# Shaping a minibinder against a TetR/AcrR family regulator

The target was a TetR/AcrR family transcriptional regulator from *Arachnia propionica*, or possibly one domain of it.

Target sequence: MSRMSAEQRRHQVLTAATHEFARSGYHGASTQAIAARVGVSQPYLFQLFGSKLQLFIATWQLCCDRIEAVLLEAAENATAAEPGQALATAYDALLSKEKELLTLQLQAWAASCTDEEIREVVAQRFERIWRLVGSLSGASTEVVGDMMGGWVLYNVAAALQLDEIGQCTVTRAWQRSSGSR

Its binding site was almost entirely helical, combining aromatic and aliphatic side chains with several charged ones. A 64-residue minibinder met this surface with two helices and their connecting loop.

Starting binder sequence: MLSSRERAAFDALLFFVEFSSNPHIRRAALKLLYFLFRNSGDEEVRREVHEVYDEYGREDDDDD

A model of the two together, with the target as the first chain:
Amino acid sequence: MSRMSAEQRRHQVLTAATHEFARSGYHGASTQAIAARVGVSQPYLFQLFGSKLQLFIATWQLCCDRIEAVLLEAAENATAAEPGQALATAYDALLSKEKELLTLQLQAWAASCTDEEIREVVAQRFERIWRLVGSLSGASTEVVGDMMGGWVLYNVAAALQLDEIGQCTVTRAWQRSSGSR
Amino acid sequence: MLSSRERAAFDALLFFVEFSSNPHIRRAALKLLYFLFRNSGDEEVRREVHEVYDEYGREDDDDD
Repeated sequence: MSRMSAEQRRHQVLTAATHEFARSGYHGASTQAIAARVGVSQPYLFQLFGSKLQLFIATWQLCCDRIEAVLLEAAENATAAEPGQALATAYDALLSKEKELLTLQLQAWAASCTDEEIREVVAQRFERIWRLVGSLSGASTEVVGDMMGGWVLYNVAAALQLDEIGQCTVTRAWQRSSGSR
Repeated sequence: MLSSRERAAFDALLFFVEFSSNPHIRRAALKLLYFLFRNSGDEEVRREVHEVYDEYGREDDDDD
């Protein structure tokens, strides 16, 4: 007899989906492989989520919820003098520790290039995180933009598996090209 | 030819170039896409990079 609620089973699937979508992207991911990893049938997976698209969106939303929680915790613990630095530090730590979560973020951005339904959800959520960072940091639009651009850069560097020297090179090139007037 | 990781990075940057509502993010994504991929060994990638830069790069120049 199953000891696990449908909610618990959904979470197991989302964890497996995070791995598969982060590794293979939306189009390359196999729902059969996701189902097999959890130990459920593919029909049961579709009963829980409806479609591959809906599974991807749910997986993406969980990723974004995690990022927002990390930013909120960082802001709660920050001194008033350095809230932007606290957010940047927390995001960098998340990037270092949970690489699949942030690689999934990159894969969602990539899928958004060609899939309008994914793009709408992803763009809306990125905008929400952008506004959250502005509110929590109190920084100017320019500073928040530079911070968010740096986060995009770190996701790209992680996806390309740049070594320490390559990461420094890309970061310095970013800093030189992200000018003000 | 781009690896799957390189393709994902390229497409992610292109998403921001084409669809971000934040001009700082768009500018940054465009410059990074160009920096990383302009010298790709793949001719089609080089063409794609230059087409994207030609289409979207003029906006940044006009802001000066």

All structures and binding effects here were predictions from evaluating modelled complexes, with nothing measured. A script chose the changes, and each variant was built on and compared with the best design so far, called the reference.

## The first helix and the far end of the second

The first variant changed binder Phe15 to Met. In the first helix, this ring lay against target Trp109, Ser112, Arg119, Val122 and Ala123. The calculation strongly disfavored the variant and found no reliable placement for it. Methionine is hydrophobic too, but its flexible chain probably could not replace a broad, flat ring.

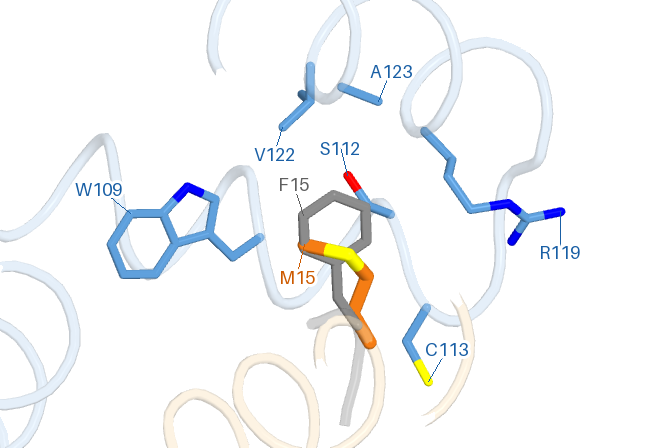
Phe15 to Met near target Trp109, Arg119 and Val122, with the old side chain gray, the new one orange and target residues blue. Here and below, any dashes link polar atoms that lie close in one sampled model; the text goes by what most predictions agree on, which may be fewer bonds.

Next came Phe15 to Leu with Phe19 to Thr, replacing two first-helix rings that both touched target Arg119. Predicted affinity was far lower, and the binder's position was uncertain. Aromatic faces can lie along an arginine side chain, so losing them may have mattered, although the two changes could not be weighed separately.

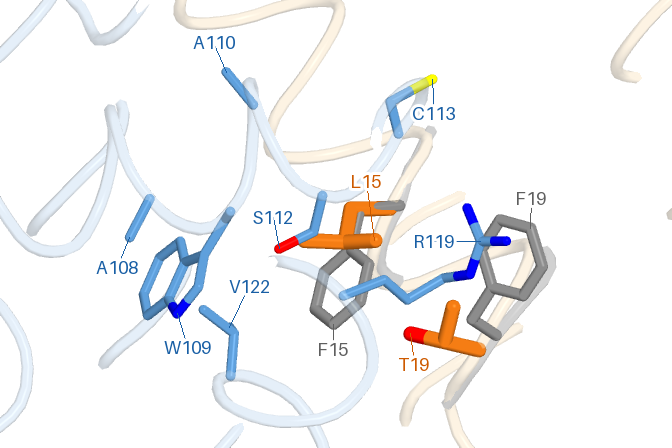
Phe15 to Leu and Phe19 to Thr, overlaid on the reference pose near target Trp109 and Arg119.

Phe35 to Lys was paired with Asp63 to Glu. Phe35, in the second helix, rested on target Ala173, while Asp63 in the binder's tail had no lasting contact. This was a much poorer predicted binder, without a dependable bound arrangement. Putting charge at a nonpolar contact seemed the likelier cause, though neither change was tested alone.

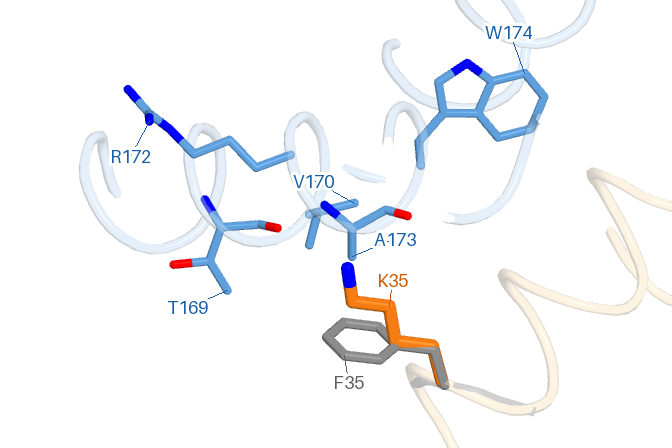
Phe35 to Lys, overlaid on the reference pose near target Val170, Ala173 and Trp174.

Back in the first helix, Phe16 to Met replaced a ring nestled among target Trp109, Phe126 and Val152. The change was predicted to be very harmful, and its new contacts could not be trusted. This largely aromatic patch presumably needed the shape and rigidity of phenylalanine as well as its hydrophobicity.

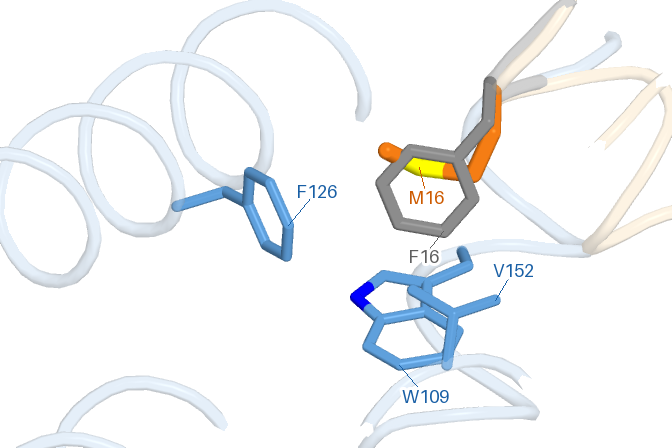
Phe16 to Met, overlaid on the reference pose among target Trp109, Phe126 and Val152.

Another variant combined Phe15 to Met with Phe19 to Asn, again replacing both rings beside target Arg119. It was heavily disfavored by the calculation, which settled on no clear binding mode. Met15 had been damaging by itself, so this said little about Asn19.

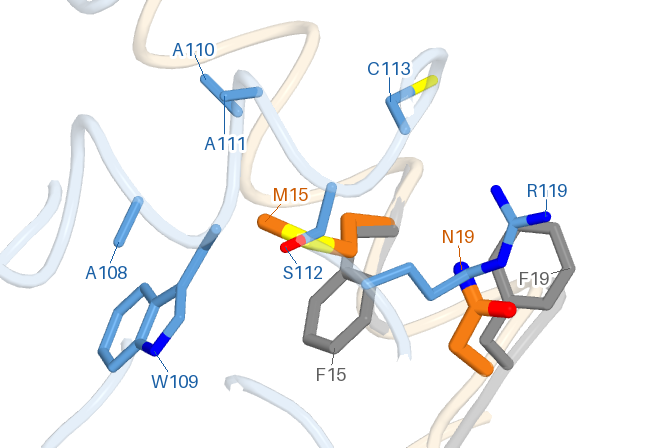
Phe15 to Met and Phe19 to Asn, overlaid on the reference pose near target Trp109, Cys113 and Arg119.

Ala12 to Ile enlarged a first-helix side chain tucked against target Leu106, Trp109 and Ala110. Predicted affinity fell sharply, and no convincing complex emerged. Alanine lets helices approach closely, and a bulky, branched replacement probably held them apart.

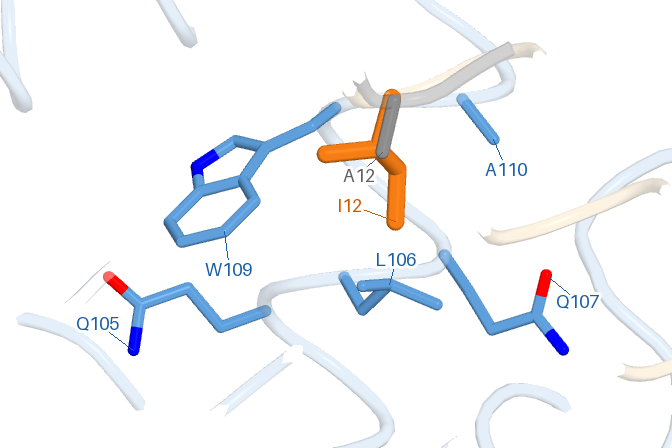
Ala12 to Ile, overlaid on the reference pose against target Leu106, Trp109 and Ala110.

Earlier in that helix, Glu6 to Ile came with Ala8 to Met. Glu6 leaned on target Leu160, and Ala8 just grazed target Leu106, Gln107 and Ala110. The pair made a far poorer predicted binder that could not be placed with confidence. Methionine may have lacked room, but the contacts did not establish a cause. The starting design remained the reference.

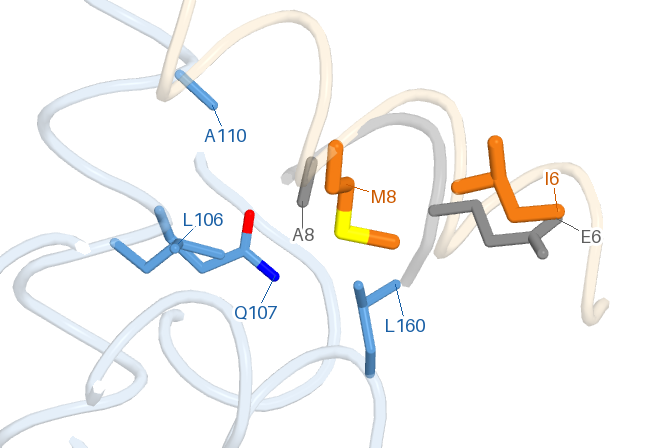
Glu6 to Ile and Ala8 to Met, overlaid on the reference pose near target Leu106, Ala110 and Leu160.

## The connecting loop and its flanking helices

Asn22 to His altered a loop residue that lay against target Trp130. The calculation favored this variant, and it became the reference. His22 kept that contact while also touching target Glu127 and hydrogen bonding to it. Elsewhere, binder Ile25 gained target Trp130 and binder Leu32 gained target Val170, while Phe15 lost target Ala123. Histidine likely suited the spot because one ring can both meet tryptophan and donate a hydrogen bond to a carboxylate.

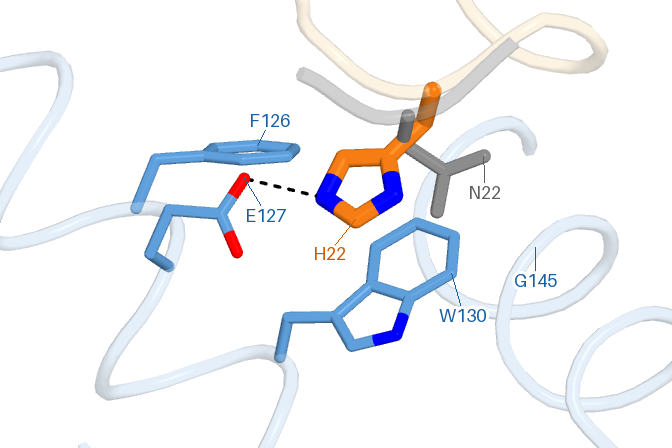
Asn22 to His beside target Glu127 and Trp130.

With His22 in place, Glu6 to Pro was combined with Ile25 to Arg. Glu6 touched target Leu160, and Ile25, early in the second helix, touched target Trp130. Predicted affinity was much lower, with no well-defined complex. Proline can disturb a helix, and arginine brought a long, charged chain to a nonpolar contact, so either could have been responsible.

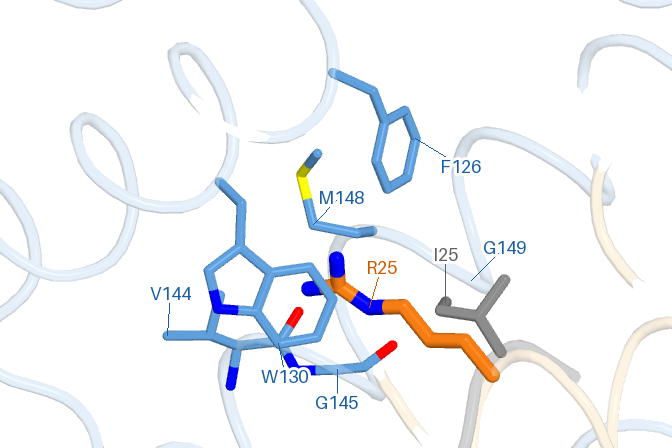
Ile25 to Arg, overlaid on the reference pose near target Phe126, Trp130 and Met148.

Glu6 to Ala shortened the side chain beside target Leu160, while Phe16 to Tyr added a hydroxyl to the ring facing target Trp109, Phe126 and Val152. Together they were predicted to be severely harmful, leaving the binding geometry unresolved. Burying a hydroxyl without a partner was a plausible cost, although Ala6 could not be excluded.

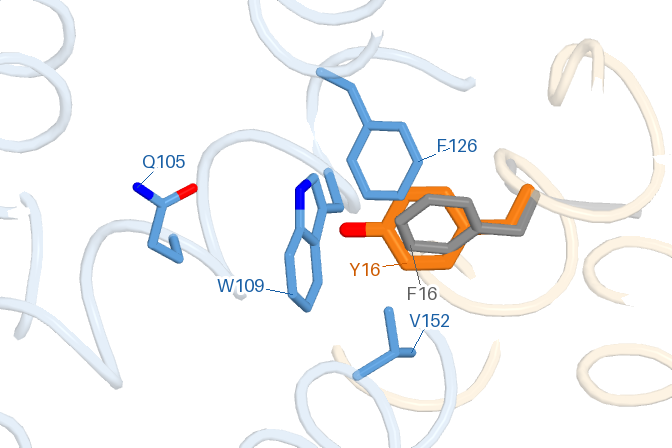
Phe16 to Tyr, overlaid on the reference pose among target Trp109, Phe126 and Val152.

Ile25 to Ser, made alone, replaced the binder's branched side chain against target Trp130. The result was a much poorer predicted binder. Serine only brushed the tryptophan, suggesting that this position needed more nonpolar surface than a small polar residue offered.

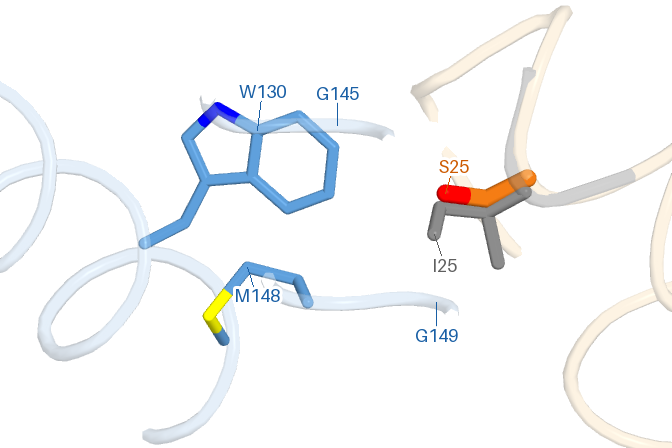
Ile25 to Ser near target Trp130 and Met148.

Leu14 to Lys and His24 to Gln changed one position in each helix. Leu14 contacted target Cys113, whereas His24 scarcely reached target Glu142. Predicted affinity was higher, and both changes entered the reference. Lys14 still lay against target Cys113, probably using its hydrocarbon stem. Gln24 sat against target Gly145 and hydrogen bonded to target Asp146. That bond offered a reasonable explanation, but the gain belonged to the pair.

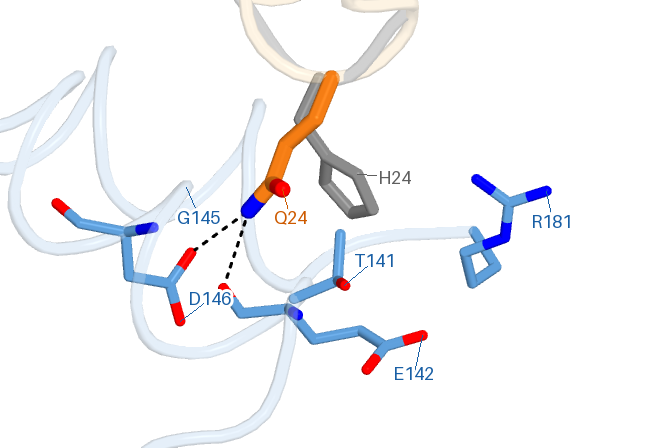
His24 to Gln near target Glu142, Gly145 and Asp146.

## The facing surfaces of the helices

Ala12 to His was made with Arg27 to Tyr. Ala12 now fitted against target Leu106 and Trp109, and Arg27 in the second helix made only glancing contact with target Ser177. The calculation strongly disfavored the combination and gave no trustworthy pose. Crowding at position 12 would agree with the isoleucine result, though Tyr27 may have contributed.

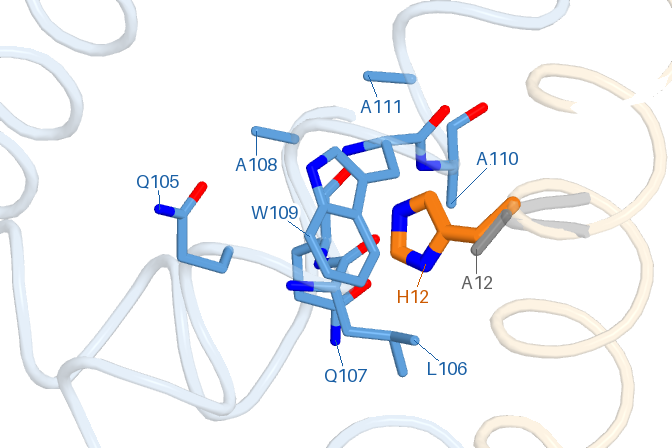
Ala12 to His, overlaid on the reference pose near target Leu106, Trp109 and Ala110.

Phe15 to Leu was then tried alone, where the ring touched target Trp109, Ser112, Cys113, Arg119 and Val122. Predicted affinity dropped steeply, and the binder's placement became unreliable. Since neither leucine nor methionine could substitute, this broad patch appeared to need the size or flatness of an aromatic ring.

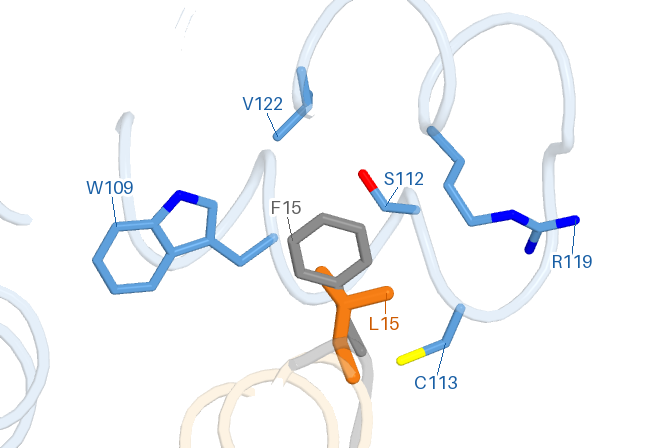
Phe15 to Leu among target Trp109, Ser112, Cys113, Arg119 and Val122.

In the second helix, Ile25 to Val accompanied Ala28 to Ser. The old residues touched target Trp130 and Trp174, respectively. This variant was a better predicted binder and became the reference. Val25 met target Phe126 and Met148, and Ser28 met target Gly149 and Leu153.

Contacts also shifted farther away. Binder Ala8 gained target Leu106 and binder Leu32 gained target Val156, while binder Arg5, Glu6 and Ala12 lost their packing against target Gln161, Leu160 and Leu106, respectively. Valine, nonpolar unlike the earlier serine and arginine at position 25, may have let the binder settle differently, but its effect was not separated from that of Ser28.

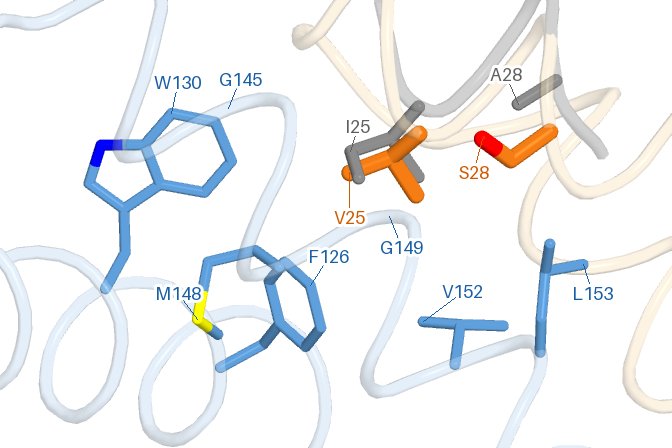
Ile25 to Val and Ala28 to Ser near target Phe126, Met148, Gly149 and Leu153.

## The two ends of the interface

Arg5 to Trp changed a residue near the start of the first helix that touched target Ala159 and hydrogen bonded to its backbone. The change was predicted to be harmful. Trp5 lay against target Thr103 and Leu106 instead, and binder Gln24 gained a hydrogen bond to target Asp146 relative to the reference. Those contacts apparently did not offset the cost, perhaps that of accommodating so large a ring.

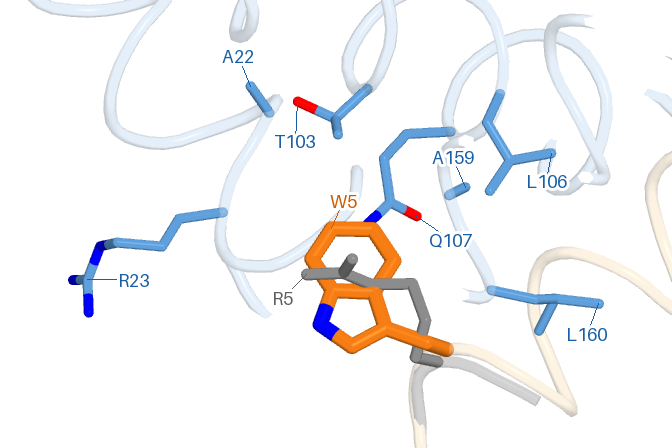
Arg5 to Trp near target Thr103, Leu106 and Ala159.

Arg5 to Ile replaced the same partner of target Ala159 with a smaller hydrophobic residue. It was predicted to be harmless, performing about as well as the reference, which was retained. Ile5 touched target Leu106, and binder Asp11 and Ala12 gained target Cys113 and Leu106, respectively. Meanwhile, Gln24 lost a hydrogen bond to the backbone of target Glu142, Val25 lost target Met148, and Ser28 lost target Gly149. Gains and losses may have balanced, which suggested that losing arginine's hydrogen bond did not alone explain the tryptophan result.

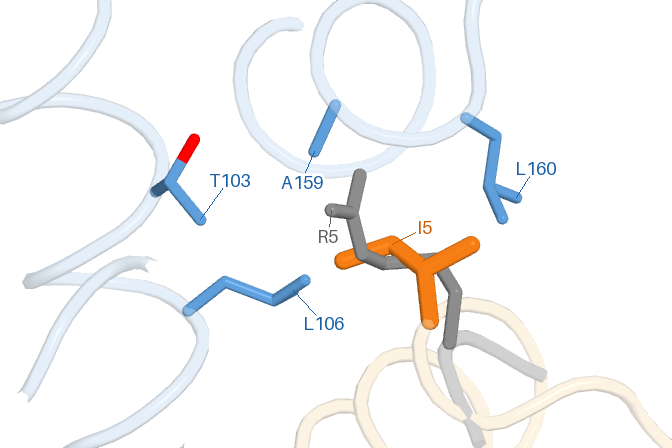
Arg5 to Ile near target Leu106 and Ala159.

Glu6 to Gln was combined with His22 to Tyr. Glu6 only skimmed target Leu160, while His22 touched target Glu127 and Trp130 and hydrogen bonded to the glutamate. Predicted affinity was lower. Gln6 remained just as marginal, and Tyr22 lay against target Phe126 and Trp130 without the bond to Glu127. Losing that polar link was the likelier cause, although the pairing left room for doubt.

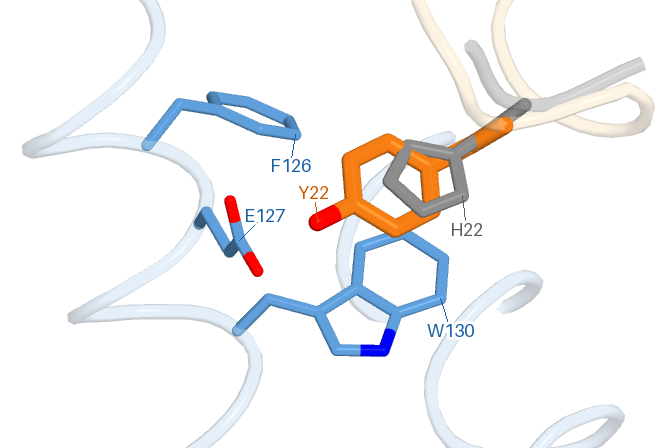
His22 to Tyr near target Phe126, Glu127 and Trp130.

## The interface as a whole

The best design carried Leu14 to Lys, Asn22 to His, His24 to Gln, Ile25 to Val and Ala28 to Ser. It was a far better predicted binder than the starting design, with a confidently modelled interface.

Final binder sequence: MLSSRERAAFDALKFFVEFSSHPQVRRSALKLLYFLFRNSGDEEVRREVHEVYDEYGREDDDDD

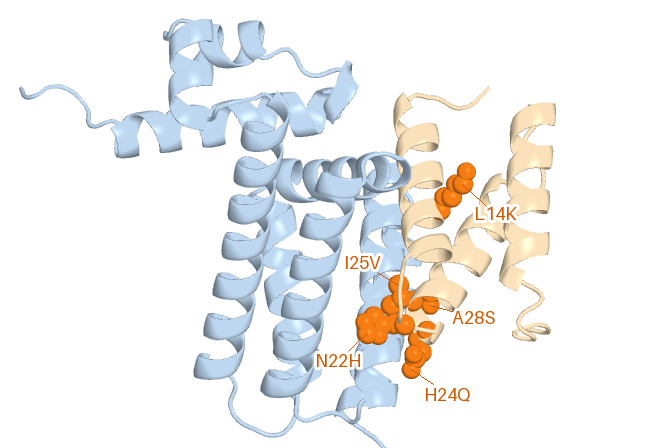
The final complex, with the target pale blue, the binder pale orange and side chains that differ from the start as orange spheres.

The predictions favored keeping phenylalanine at binder positions 15 and 16, both against target Trp109, with a small alanine nearby at 12. In the loop they favored histidine at 22, bridging target Glu127 and Trp130, followed by a branched nonpolar residue at 25. Lys14 with hydrogen-bonding Gln24, and Val25 with small Ser28, were supported only as pairs. Binder Leu13 and Leu32 supplied further nonpolar contact with target Val156 but were never varied, while position 5 accepted arginine or isoleucine.

The clearest things to avoid, by these calculations, were aliphatic replacements at 15 or 16, bulk at 12, serine at 25 and, less severely, tryptophan at 5. Polar replacements for binder Phe19 or Phe35 also looked risky, though that evidence came only from combined changes.